Side-chain swaps in a minibinder against GrdX

The starting design is an 86-residue helical minibinder: SRLRERLLEFVKILLKRLKGYEPDPSLFYKILDAVSTILDAWDEVGLKDEEGINMLRKLIEIIEENIKPDDEYAKEQIKAMREVVQ

Its target is the GrdX protein from Oceanospirillales: MNRNILIITNNPMVEAKLAAYNQQFCDNYEQVLLTVRDKIHGGAKLVTHPLSGSVKPGETPYRSVAIDDIEDDLDMQSLSMIESAIDRLYTMTRHGCRQYSQTVMDDFQLIDYNLLLTGLESVMSSKSCKA

Predicted structure:
Amino acid sequence: MNRNILIITNNPMVEAKLAAYNQQFCDNYEQVLLTVRDKIHGGAKLVTHPLSGSVKPGETPYRSVAIDDIEDDLDMQSLSMIESAIDRLYTMTRHGCRQYSQTVMDDFQLIDYNLLLTGLESVMSSKSCKA
Amino acid sequence: SRLRERLLEFVKILLKRLKGYEPDPSLFYKILDAVSTILDAWDEVGLKDEEGINMLRKLIEIIEENIKPDDEYAKEQIKAMREVVQ
């Protein structure tokens, strides 16, 4: 089990509700992904997927990623995943950013928060099954 | 299991946000992504919770009613989801 979880996020709800975890708070979605990439180059490994399986929208304002903040050898799987996520982000943002009401922003925060929790629980639950 | 409880709670949260409330159309696409994630994890653990399945069916129905009629990508995702929860 990964023992040094670091959450990298621009989501204020994640910041507030998961304060028990070590966190690095970022100004925006792009900085979240770039920070994750820097950590992976330093030897960290992804715990949750930086782009949750769906490829549809460049319209989501929040992203949260959990990593194992260790200094191991470069993990090529993690590197491939984060580079793919960054490439997809830049493709999506070429179409501009939308402004949303605070109610919609709160909903995006809530969904991102729950996606992070689901990813964390899924990885922990499936760890012994992958052996 | 804790994953089962997490998935059921997430489905309930999504349903609550959609009931009696007209969210921005972009939010339906984000919820579609969330449902896809839930179903991937659901299928992996072989969850057979009847109440949970019924909630997922309802959620998919609401999403289908609110996406653009000409969005073939979203329609394909919804079709696949319905096969999982039938």

The binder's helix 1 lies along the target helix spanning Thr103 to Ser125. Helix 2 meets both that helix and the target loop around Lys56. The loop joining these binder helices sits by target Tyr100 and Val104, while helix 4 reaches target Val55. All structures and outcomes here are computed, with none measured in an experiment. Each design is made from the best so far, called the parent.

Problem 1. What happens with threonine in place of Arg2 and tyrosine in place of Leu14, both in helix 1?

Solution. The design ranks far worse. Arg2 lay against target Glu121 and Leu14 against target Ile111. The variant cannot be placed reliably, so its contacts offer no explanation.

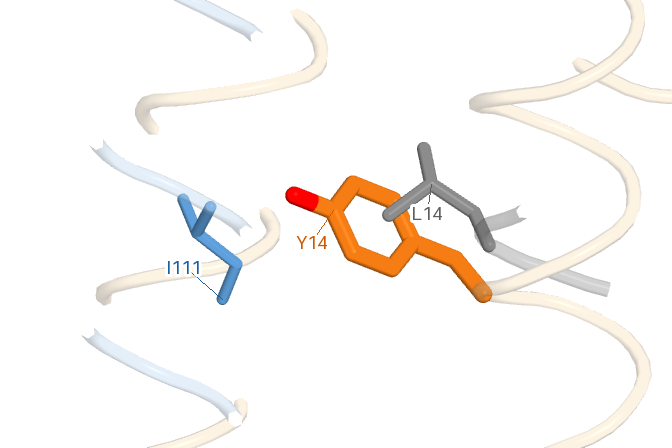
Tyrosine (orange) in place of Leu14 (gray), beside target Ile111 (blue). The close-ups each come from a single predicted structure, whose polar contacts are dashed; a bond that most other predictions lack is treated as absent in the text.

Problem 2. How about threonine in place of Phe10 in helix 1 and leucine in place of Asp33 in helix 2?

Solution. Predicted affinity falls sharply, and no dependable pose emerges. Losing the ring against target Asn114 and Leu115, or the aspartate's hydrogen bond to target Ser54, could be responsible.

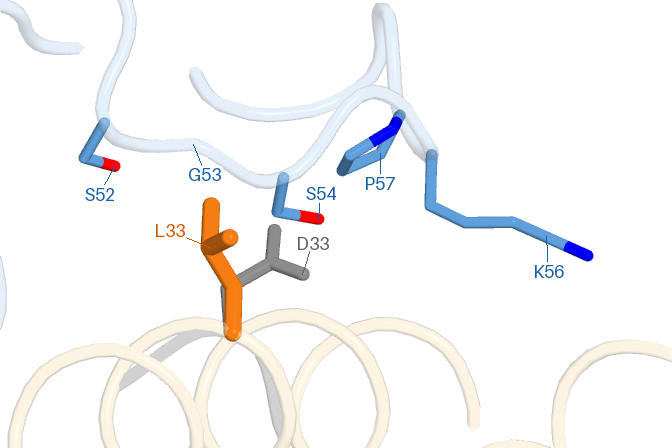
Leucine in place of Asp33, overlaid on the parent's pose near target Ser54.

Problem 3. Helix 2 takes tyrosine in place of Lys30 and isoleucine in place of Thr37. What follows?

Solution. This is a better predicted binder and becomes the parent. Tyr30 keeps lysine's contacts with target Thr60, Phe108 and Ile111, adds Leu115, and removes a positive charge near Arg63. Ile37 retains target Leu115 and adds Ser52. Fuller nonpolar packing and less repulsion may outweigh the loss of a hydrogen bond to target Ser54 and a salt bridge to Lys56.

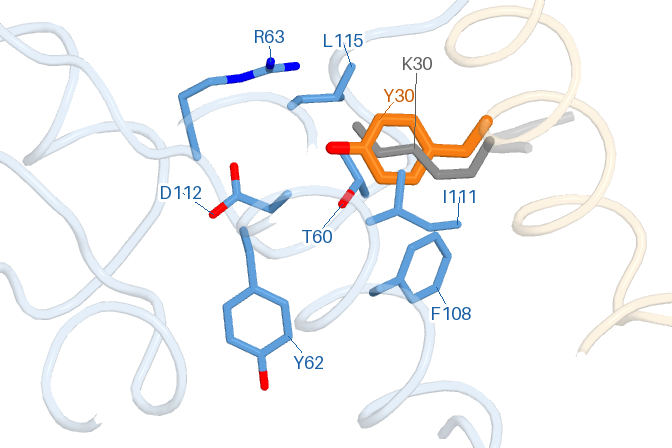
Tyrosine in place of Lys30, among target Thr60, Arg63, Phe108, Ile111 and Leu115.

Problem 4. What comes of valine in place of Ile13 in helix 1 and glutamate in place of Asp33?

Solution. The pair ranks worse. Glu33 trades target Gly53 for Ser52, Val55 and a salt bridge with Arg63, but the smaller Val13 only grazes target Leu110. Phe10 also loses target Leu115, so looser helix 1 packing may be the cost.

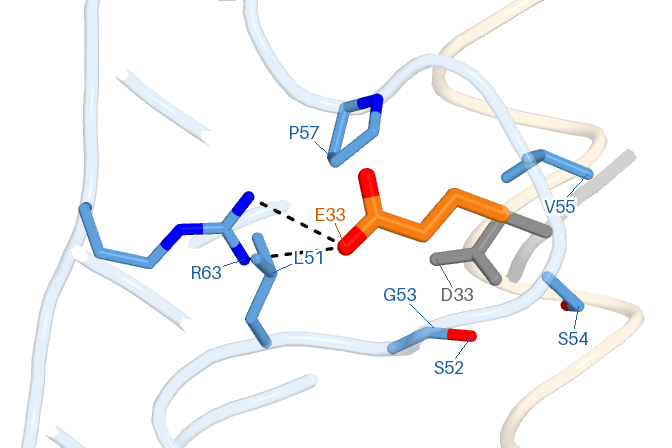
Glutamate in place of Asp33, near target Ser52, Val55 and Arg63.

Problem 5. How does the parent fare with alanine in place of Leu14 and glutamate in place of the loop's Asp24?

Solution. Predicted affinity falls steeply. Glu24 keeps target Tyr100 and Val104 and gains a salt bridge with Arg98, while Ala14 scarcely reaches target Ile111, which leucine covered. Lost hydrophobic bulk or a poorly fitting loop could each explain it.

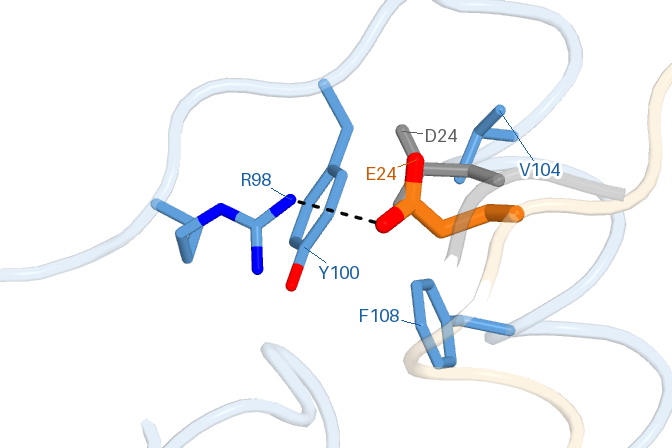
Glutamate in place of Asp24, with target Arg98, Tyr100, Val104 and Phe108.

Problem 6. What does glutamate in place of both Arg2 and Ile37 do?

Solution. It makes a poorer predicted binder. Reversing the charge at position 2 removes a salt bridge with target Glu121. Glu37 loses target Ser52 and stays against Leu115, probably an unfavorable neighbor for a charge.

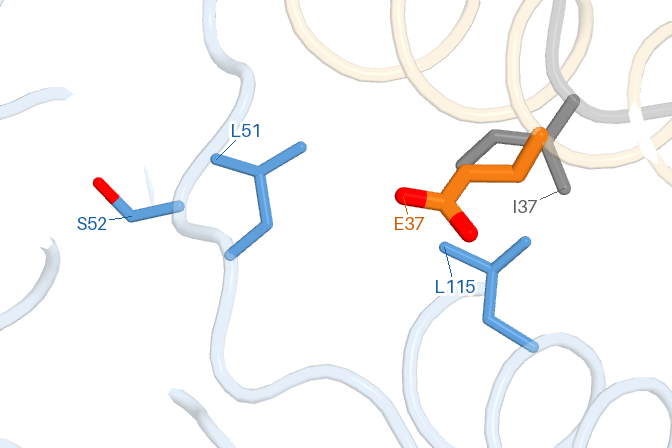
Glutamate in place of Ile37, beside target Leu51, Ser52 and Leu115.

Problem 7. Helix 1 takes tyrosine in place of Arg6 and leucine in place of Phe10. How does it rank?

Solution. It ranks far worse. Tyr6 keeps target Leu117 and Glu121 but loses Thr118 and arginine's hydrogen bond to Asn114. Leu10 touches target Asn114 but no longer Leu115. Both swaps thin the contact between the helices, and either may matter.

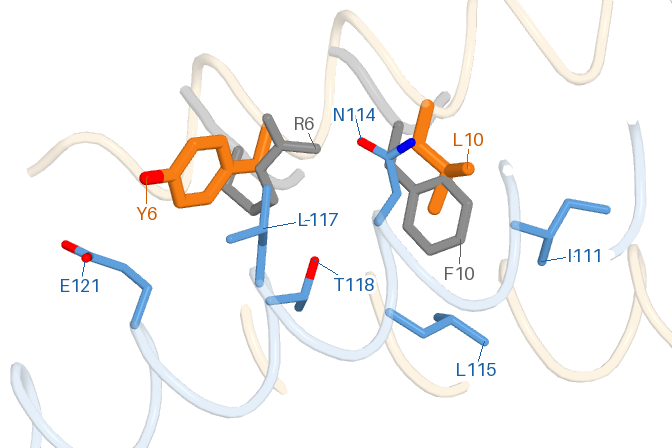
Tyrosine in place of Arg6 and leucine in place of Phe10, facing target Asn114, Leu115, Thr118 and Glu121.

Problem 8. What about alanine in place of Arg17 in helix 1, with glutamate in place of Asp24?

Solution. Predicted affinity falls. Alanine gives up the salt bridge to target Asp107 and the contact with Leu110. Glu24 again pairs with target Arg98, which apparently cannot compensate.

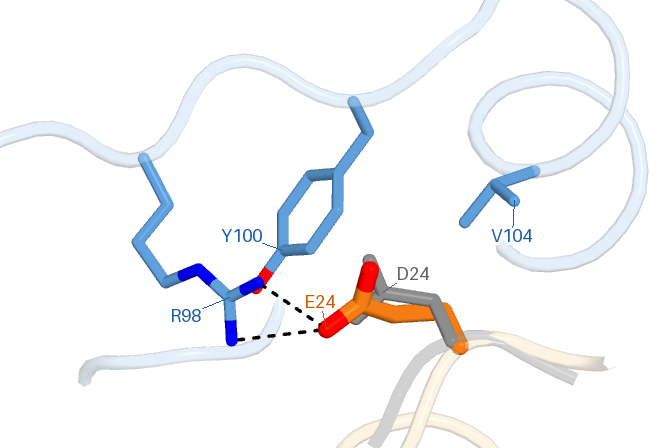
Glutamate in place of Asp24, near target Arg98, Tyr100 and Val104.

Problem 9. What results from leucine in place of both Asp24 and helix 4's Tyr73?

Solution. The design is a much poorer predicted binder. Leu24 holds target Val104 but loses Tyr100, while Leu73 still meets target Val55. The loop may prefer a small polar residue, though the modest contact changes hardly explain so large a drop.

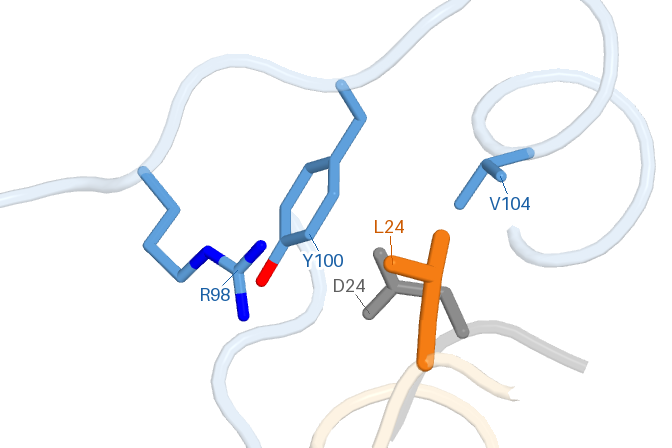
Leucine in place of Asp24, near target Arg98, Tyr100 and Val104.

Problem 10. Helix 2 takes valine in place of Leu27 and glutamate in place of Asp33. What happens?

Solution. Predicted affinity rises, and both swaps carry forward. Val27 retains target Asp107 and Phe108, and neighboring Ser26 now meets that ring too. The longer Glu33 moves from target Gly53 to Ser52 and Val55. Helix 2 may sit more snugly, although Leu14 loses target Ile111 and Asp24 loses target Tyr100.

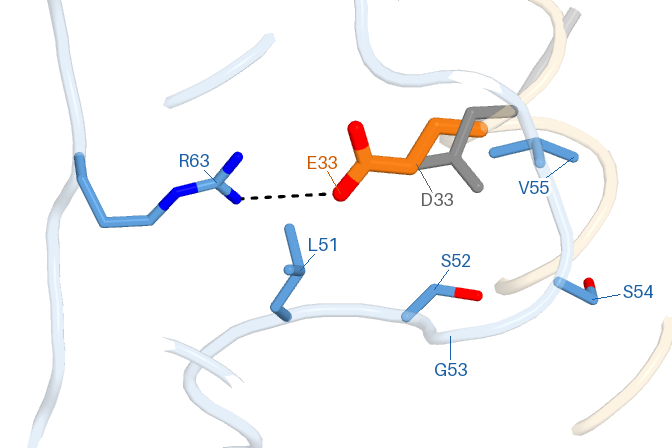
Glutamate in place of Asp33, beside target Ser52, Gly53 and Val55.

Problem 11. How do valine in place of Ile13 and tyrosine in place of helix 4's Gln77 fare?

Solution. The ranking is about level, so the parent stays. Val13 keeps target Leu110 and adds Asn114, whereas Tyr77 loses target Val55 and merely brushes Ser54. The effects may cancel, or both may be small.

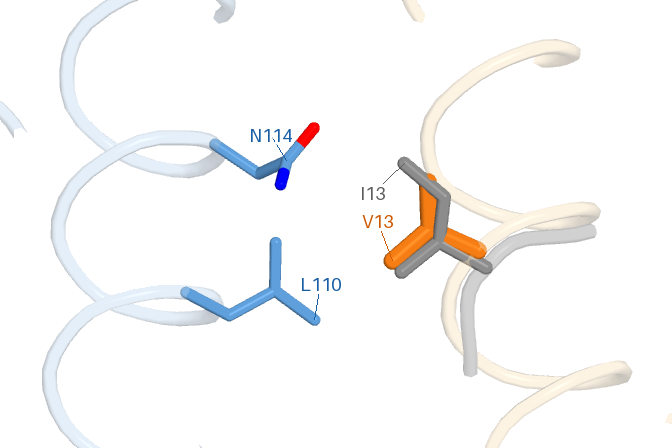
Valine in place of Ile13, with target Leu110 and Asn114.

Problem 12. What if valine in place of Ile13 comes with arginine in place of the loop's Tyr21?

Solution. This design ranks better and becomes the parent. Val13 again spans target Leu110 and Asn114, and Arg21 rests on target Thr103, where the parent's tyrosine had no lasting contact. That added contact may help, but neither swap is tested alone.

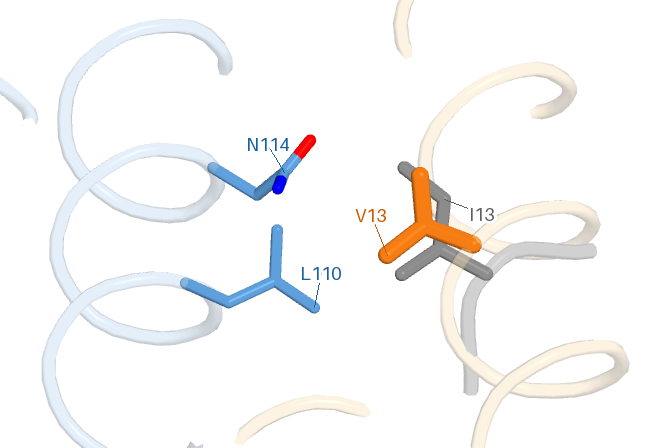
Valine in place of Ile13, facing target Leu110 and Asn114.

Problem 13. What follows from arginine in place of Leu14 and methionine in place of Asp24?

Solution. Predicted affinity falls greatly, leaving no trustworthy pose. Asp24 touched target Val104, while Leu14 no longer had a consistent target partner. The swaps might disturb the binder's own fold, but contacts cannot settle this.

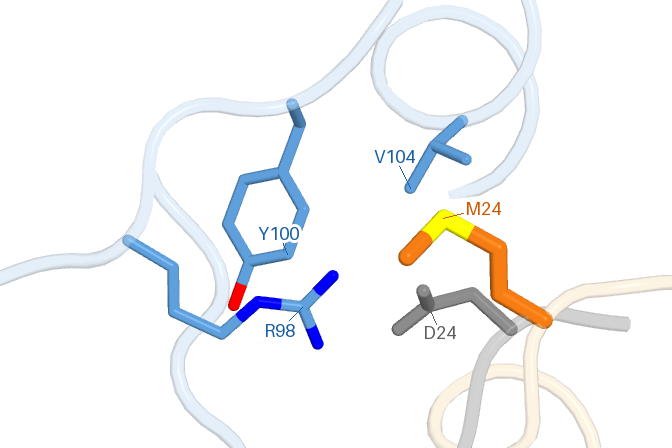
Methionine in place of Asp24, overlaid on the parent's pose near target Arg98, Tyr100 and Val104.

Problem 14. Helix 2 takes leucine in place of Ile31 and arginine in place of Glu33. How does it compare?

Solution. It ranks far worse. Leu31 meets target Ile111 more fully, but Arg33 loses glutamate's hydrogen bond to target Ser52 and only skims that loop. A positive charge may be unwelcome near target Arg63, and helix 1 also sheds packing contacts.

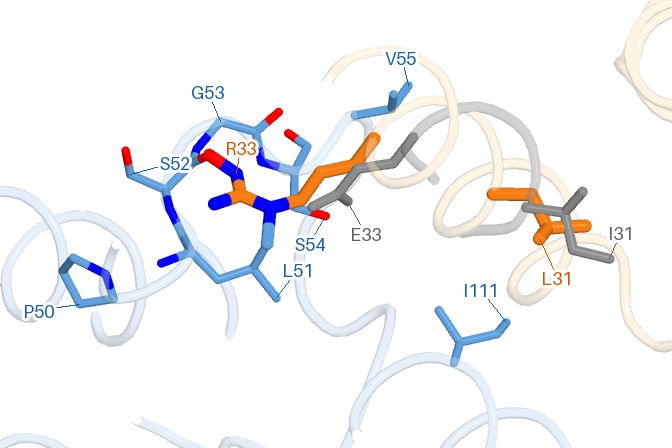
Arginine in place of Glu33 and leucine in place of Ile31, with target Ser52, Gly53, Ser54 and Ile111.

Problem 15. What about phenylalanine in place of Arg21 and arginine in place of Tyr30?

Solution. Predicted affinity is essentially unchanged, and neither swap is kept. Phe21 preserves the contact with target Thr103. Arg30 loses target Leu115 but keeps Thr60, Phe108 and Ile111, suggesting that its long chain can do much of the ring's packing.

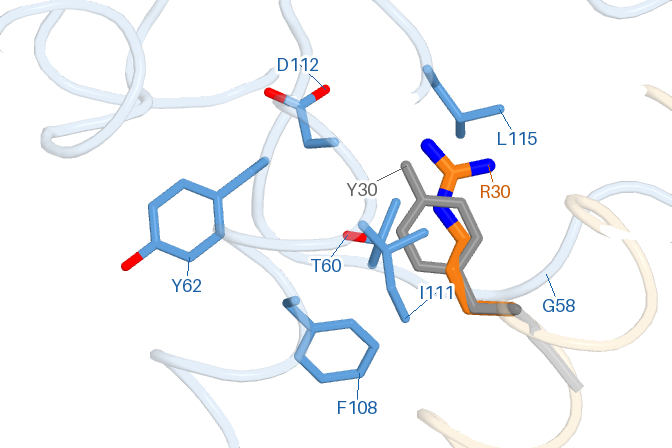
Arginine in place of Tyr30, among target Thr60, Phe108, Ile111 and Leu115.

Problem 16. What comes of glycine in place of Phe10 and histidine in place of Glu33?

Solution. A far poorer predicted binder results. Gly10 loses target Leu115 and nearly all contact with Asn114, and glycine tends to destabilize helices. His33 touches target Ser52 without the hydrogen bond. Both losses plausibly contribute.

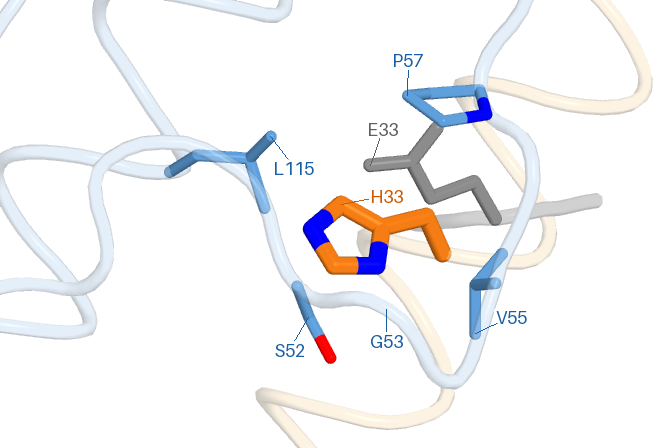
Histidine in place of Glu33, near target Ser52, Gly53 and Val55.

Problem 17. What happens on restoring tyrosine in place of Arg21 and aspartate in place of Glu33?

Solution. The design ranks about the same, and the parent stands. Tyr21 keeps target Thr103 and gains a hydrogen bond to Asp107, while Asp33 exchanges the hydrogen bond to target Ser52 for contact with Val55. One bond may offset the other.

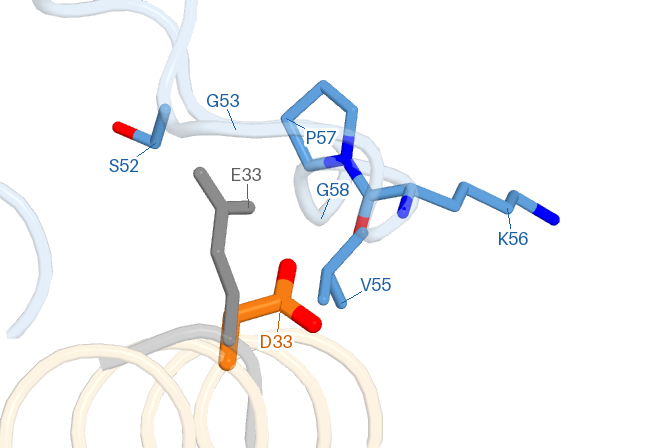
Aspartate in place of Glu33, near target Ser52, Val55 and Lys56.

The best design is that of Problem 12. It carries Val13, Arg21, Val27, Tyr30, Glu33 and Ile37, ranks far better than the start, and has a confidently predicted interface.

Its sequence is: SRLRERLLEFVKVLLKRLKGREPDPSVFYYILEAVSIILDAWDEVGLKDEEGINMLRKLIEIIEENIKPDDEYAKEQIKAMREVVQ

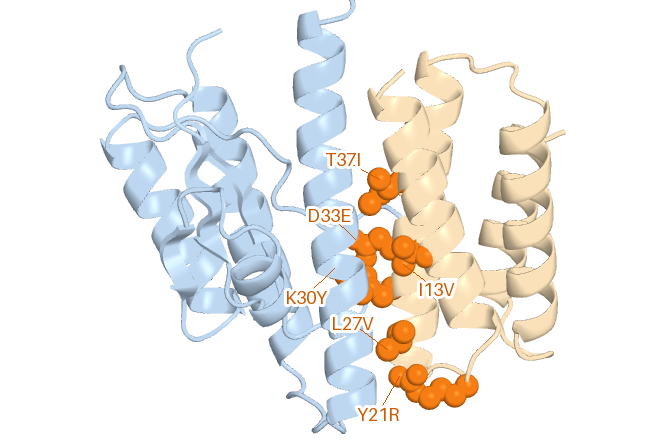
The final complex, with the target pale blue, the binder pale orange and the changed side chains as orange spheres.

Along the target helix, the predictions favor Arg2 and Arg17 opposite target Glu121 and Asp107, Arg6 hydrogen bonding to target Asn114, and the Phe10 ring on target Leu115. They also favor compact valines at binder positions 13 and 27, a large side chain at 30 over target Phe108 and Ile111, and nonpolar isoleucine at 37. An acidic residue suits binder position 33, facing the target's Ser52 loop, while position 21 accepts arginine or an aromatic ring against target Thr103.

Because swaps come in pairs, each preference is an inference. With that caution, the predictions argue against shrinking Phe10, replacing Leu14 or Asp24, removing the arginines at 2, 6 and 17, putting glutamate at 37, or giving up the acid at 33.